# Designing an antibody Fv against a YjgF-like protein

The target, a YjgF-like protein from leotiomyceta: MSGKKVPVLTQDAPVPMPILSQGIVYKGVVYVSGSLGIIPSTGKFVDGTVADRTDQIFRSISAILKTAGSSLNSLIKVNIFLTNMSEFSTMNEAYAKNMPSGVMPVRTCVAVKGLPFGSDVEIECMAALE

The starting Fv, with heavy chain (HC) and light chain (LC) each numbered sequentially: VH: QVQLQESGPGLVAPSQSLSITCTVSGFSLISFPVNWVRQPPGKGLEWLGMILEGGITSYNSALKSRLSISKDNSKSQVFLKMNSLHTDDTARYYCARQGLYSMDYWGQGTTLTVSS VL: DIVLTQSPASLSASVGETVTITCRASGNIRKALAWYQQKQGKSPQLLVYYASNLEDGVPSRFSGSGSGTQYSLKINSLQPEDFGSYYCQHMYYLPLTFGGGTKLEIK

The two are predicted to dock like this:
Amino acid sequence: MSGKKVPVLTQDAPVPMPILSQGIVYKGVVYVSGSLGIIPSTGKFVDGTVADRTDQIFRSISAILKTAGSSLNSLIKVNIFLTNMSEFSTMNEAYAKNMPSGVMPVRTCVAVKGLPFGSDVEIECMAALE
Amino acid sequence: QVQLQESGPGLVAPSQSLSITCTVSGFSLISFPVNWVRQPPGKGLEWLGMILEGGITSYNSALKSRLSISKDNSKSQVFLKMNSLHTDDTARYYCARQGLYSMDYWGQGTTLTVSS
Amino acid sequence: DIVLTQSPASLSASVGETVTITCRASGNIRKALAWYQQKQGKSPQLLVYYASNLEDGVPSRFSGSGSGTQYSLKINSLQPEDFGSYYCQHMYYLPLTFGGGTKLEIK
């Protein structure tokens, strides 16, 4: 595997803030920046519940992984950040729907004081190249 | 209600330093970046720099050596410092909240005059 | 640095006319472009973000469009309150930059 990091950029995920990449491929692993529930074509947050934003996050993650030569089936680690743990059950419904049928990734979910742009959920992950 | 308000010295002599405070309300500095923008009389808008929610800063390339942006999250304040002032630093100085793909809320601005 | 070139630099128009202001970027900014209106003596106010989204409270006679390096702001049926200065601004690369501005004056 090359020792150089390779950026990932797709129009099917939200345009990244100027100081970060959507994803980085390094030594057979795709590292995906924390994603927010933003619709790529409009640049707006998805209306509705934390579940709706979680679904959009996984659509964006899936697009980034596909561009890199990976998929949700190859997730290794998922980190979930909420602003309110009372939303955990609702987030988890959307999370479970997006998970692969085989080996599940490892996971952490925690509450934080705040997330970018006032979002209620942010998800970062790593996946193996396929 | 989101609000930003700039407070500065008004008049400063050349070669001295500027300090302007942006006080914000209606949102948290841990969730939103803040930009500094200036406008010389009769001229356009010039981006000076920003401080991101996590504390990383970025500056206008031409002014970088003279600028410093910092913040105090607990006081809801963002600070702009500019050293070695020249008369052409005379301008209205704004702070503006960075929204998702825009500067969505702006302060009223504060005027700085650099004169002997 | 991305340079934003606005045209025209100034424009005279009558109430009821339709005007278009353009903003050309020196590199692909992927719709990460906003438009601001600044009335005489006032702070800038957001009109459009992400190239085409109207900010809440902005009249529907304003519309933005574009992608890549070419963007425009259209104002249909000009009203007296629309006269002032207009700026485009990108946030795809650091540093952030503004266009040079377009002054819209009553004819």

All structures and binding outcomes here are computed predictions, not measurements.

## CDR-L3 and the heavy-chain loops

Would LC Y92V+Y93A make the binder better? Probably, yes, and this mutant becomes the running best. LC V92 gives up the tyrosine's packing against target V15, while LC position 93 only grazes target P18 before and after. The contacts do not explain the gain.

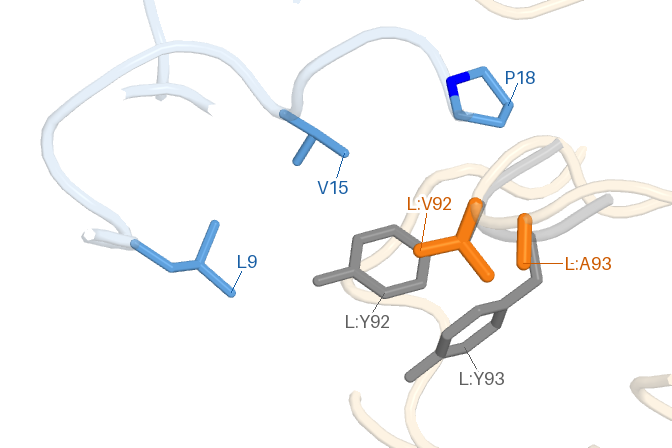
LC Y92V+Y93A near target L9, V15 and P18, with old side chains gray, new ones orange and target residues blue. Only one of the repeated predictions is pictured each time, with dashes for its possible hydrogen bonds; the text counts only contacts that most of the models share.

Should HC Y101S + LC A93Y bind worse than the running best? Yes, far worse by prediction, so it is dropped. HC Y101 hydrogen-bonds to the backbone of target V15 and packs against V15 and G43, whereas serine makes no lasting contact. LC position 93 stays marginal, so the missing HC tyrosine is the likelier cause.

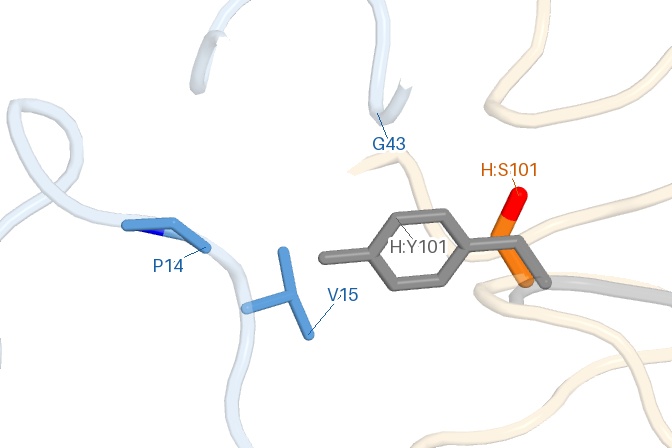
HC Y101S beside target P14, V15 and G43.

What does HC F32W + LC A93Y do to the strength of the complex? Nothing notable is predicted, and the running best stands. Either ring at HC position 32 rests on target F117, and LC Y93 only brushes target P18, so the added bulk finds no new partner.

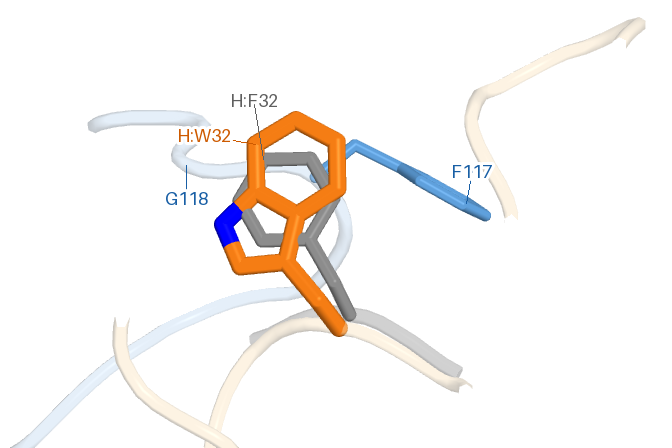
HC F32W beside target F117 and G118.

Would HC G99F + LC L94I improve the binder? Probably, yes, and both swaps are carried forward. Glycine hardly reaches target F117, but HC F99 packs against both F45 and F117, plausibly completing an aromatic cluster. HC P33, E53 and Y101 also gain contacts with target F117, P116 and M17, respectively. LC I94 keeps target P18 but loses I19, which suggests, without proving, that the phenylalanine drives the gain.

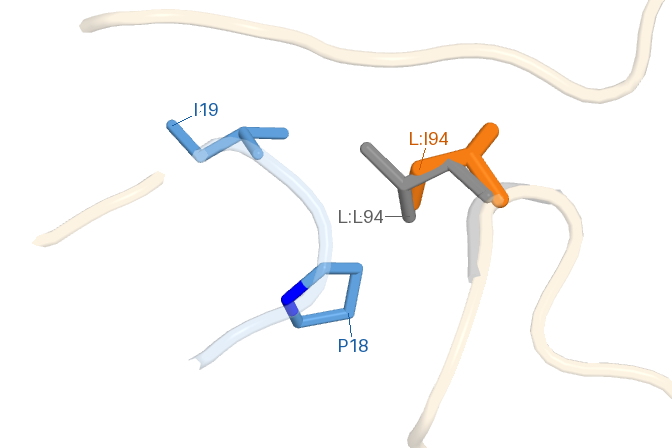
LC L94I beside target P18 and I19.

## CDR-H3 at target V15 and M17

Should HC Q98I+Y101L bind worse than the running best? Yes, it is expected to bind much worse, and is set aside. HC I98 gains packing against target M17, but HC L101 keeps only its packing against target V15. Leucine has no hydroxyl for the backbone hydrogen bond, and the new contact apparently cannot compensate.

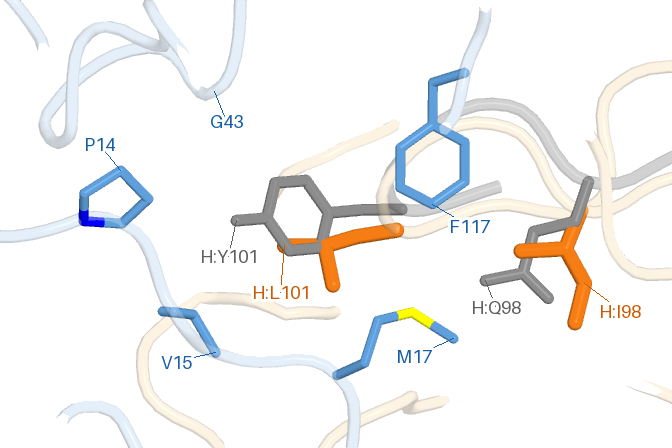
HC Q98I+Y101L among target P14, V15, M17, G43 and F117.

What does HC Y101M + LC A32D do to the complex? It weakens it greatly in the prediction, so neither swap stays. Methionine still lies against target V15 and M17 but loses G43 and the hydrogen bond, suggesting that greasy contact alone is insufficient. LC D32, like the alanine, only skims target V15, though a charge beside that nonpolar residue may add a cost.

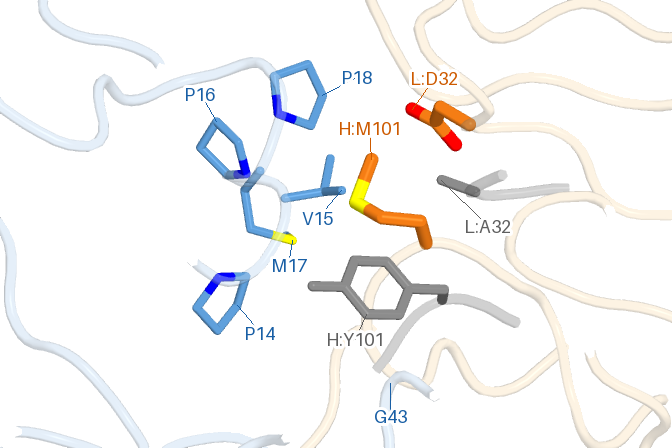
HC Y101M + LC A32D near target P14 through P18 and G43.

## CDR-H2 and the surrounding loops

Would HC L52W + LC I94L make a better binder? Probably, yes, and this is the new running best. HC L52 reaches only target I19, while tryptophan spans M17, P18 and I19. Its broad ring seems well suited to this hydrophobic stretch. LC position 94 returns to leucine and still meets target P18.

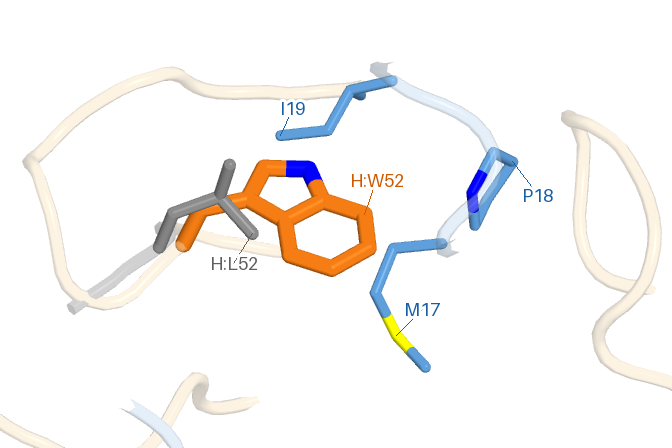
HC L52W beside target M17, P18 and I19.

Should HC F99P + LC N53G bind less well than the running best? Yes, far less well as modelled, and it is discarded. Proline loses target F45 and scarcely reaches F117. Glycine loses both the hydrogen bond from LC N53 to the target T42 backbone and its packing against K44. Either swap could account for the drop.

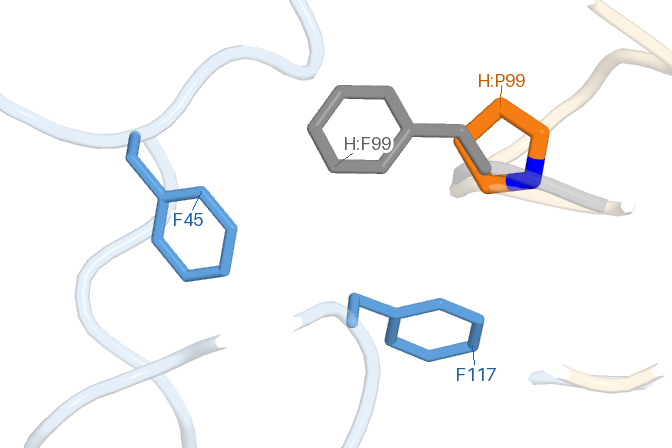
HC F99P beside target F45 and F117.

What does HC S31F + LC N53W do to binding strength? It is predicted to weaken it, and the running best is unchanged. HC F31 packs against target K113 and G114, and LC W53 against target T42 and K44. However, the hydrogen bonds to the target L115 and T42 backbones disappear. Extra bulk seems a poor trade for these polar contacts.

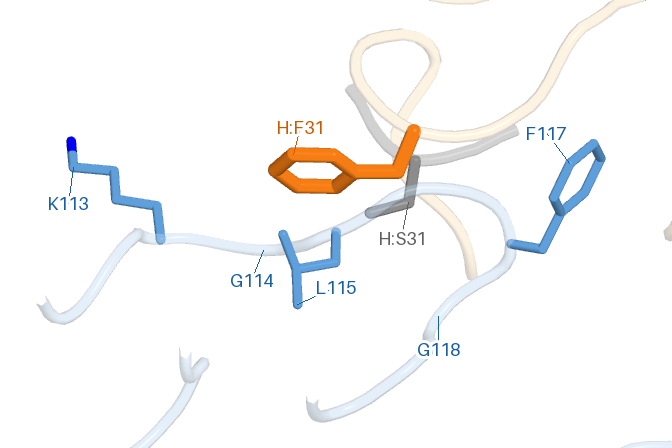
HC S31F among target K113, G114, L115, F117 and G118.

Would HC W52L + LC A93Y make the binder better? Probably not; it looks worse and is not kept. Leucine retains target I19 but lets go of M17 and P18. LC A93Y again changes no contact and also appears in an earlier neutral mutant, so the evidence points to the value of HC W52.

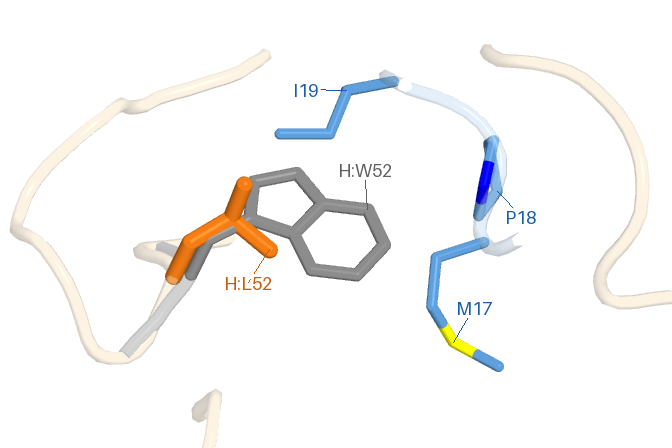
HC W52L beside target M17, P18 and I19.

Should HC S31Y+Y101T bind worse than the running best? Yes, the computed loss is large, and both swaps are dropped. HC Y31 trades a hydrogen bond to the target L115 backbone for one to K113, and leans on G114. Threonine at HC position 101 loses the tyrosine's hydrogen bond and seems too short to pack against target V15 and M17.

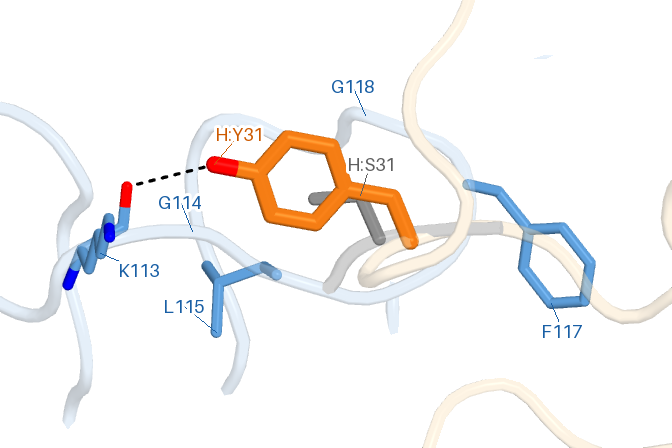
HC S31Y among target K113, G114, L115, F117 and G118.

What does HC E53D + LC M91S do to the strength of the complex? Little, by prediction, so the running best stays. The shorter side chains draw back from target P116 and P18, respectively, and HC Y101 loses its packing against target G43. These contacts appear dispensable.

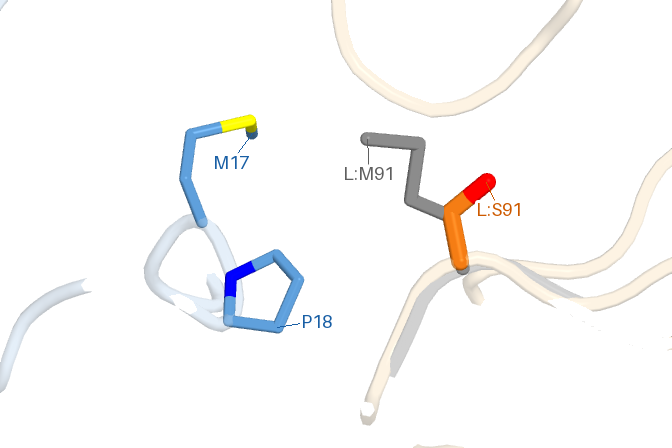
LC M91S beside target M17 and P18.

## CDR-L2 and contacts with the target backbone

Would HC Y101V + LC Y50R improve the binder? Probably not; it looks far worse and is rejected. Both new side chains touch target V15, but the tyrosines' hydrogen bonds to the target V15 and P40 backbones vanish, as does the one from LC N53 to target T42. A new salt bridge between LC D56 and target K44 evidently does not make up the difference.

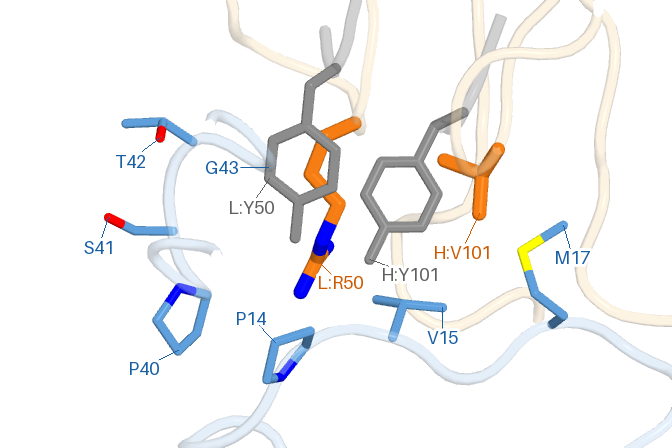
HC Y101V + LC Y50R near target P14, V15, M17 and P40 through G43.

Should HC S31P+Y101R bind worse than the running best? Yes, much worse in the prediction, and neither swap is kept. Arginine hydrogen-bonds to the backbones of target V15 and P16 and packs against V15 and M17, but loses G43 and brings charge into a largely nonpolar spot. Proline keeps the main-chain bond to target F117 but loses the bond to L115. The cost could come from either swap.

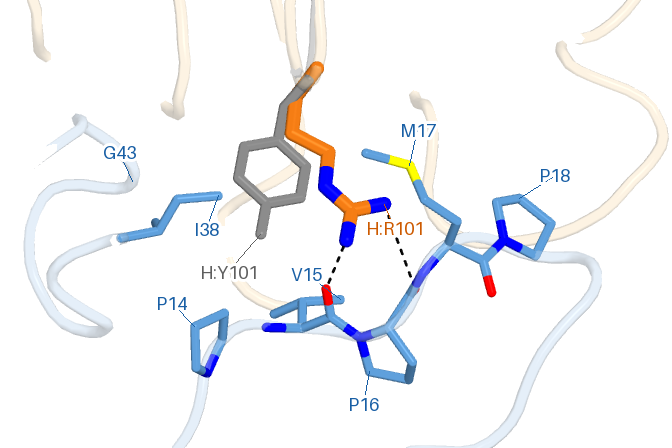
HC Y101R near target P14 through P18, I38 and G43.

What does LC Y50I+L94I do to the complex? It is expected to weaken it, so the running best holds. LC I50 touches only target T42, losing S41, G43 and the hydrogen bond to the P40 backbone. LC position 94 meets target P18 either way, making the lost tyrosine the likelier cause.

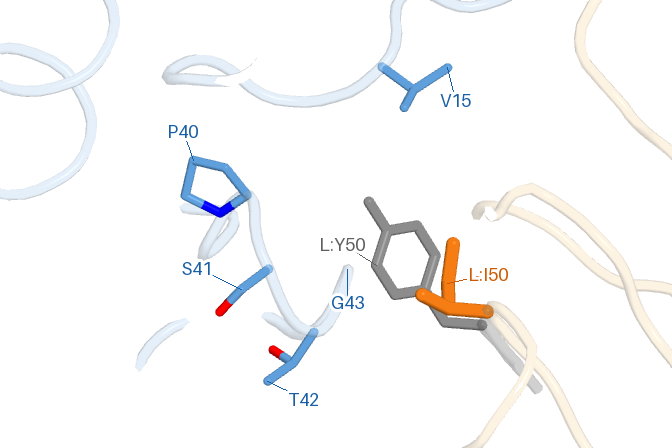
LC Y50I near target V15 and P40 through G43.

## What this target wants from a binder

The best design overall carries HC L52W+G99F and LC Y92V+Y93A. It is predicted to bind far better than the start, with a confidently modelled interface.

Its sequence: VH: QVQLQESGPGLVAPSQSLSITCTVSGFSLISFPVNWVRQPPGKGLEWLGMIWEGGITSYNSALKSRLSISKDNSKSQVFLKMNSLHTDDTARYYCARQFLYSMDYWGQGTTLTVSS VL: DIVLTQSPASLSASVGETVTITCRASGNIRKALAWYQQKQGKSPQLLVYYASNLEDGVPSRFSGSGSGTQYSLKINSLQPEDFGSYYCQHMVALPLTFGGGTKLEIK

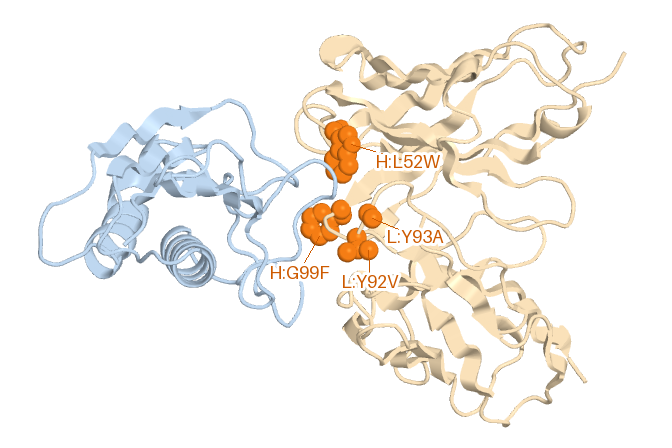
The whole final complex, with the target pale blue, the binder pale orange and side chains that differ from the start as orange spheres.

The predictions favor large hydrophobic side chains on two patches. HC F99 joins HC F32 and L100 around target F45 and F117, while HC W52 covers target M17, P18 and I19.

They also favor side chains that hydrogen-bond to the backbone of the target's loops: HC Y101 to V15, LC Y50 to P40, HC S31 to L115 and LC N53 to T42. Tyrosine suits the first two positions, and small polar residues suit the others. Every mutant replacing HC Y101 fares far worse, although each carries a second swap.

CDR-L3 looks more forgiving. The smaller LC V92 and A93 are favored as a pair, and either leucine or isoleucine serves at LC position 94.

The predictions argue against shrinking HC W52 or F99, replacing HC Y101 or LC Y50 with aliphatic or charged residues, and giving up hydrogen bonds to the target backbone for extra bulk.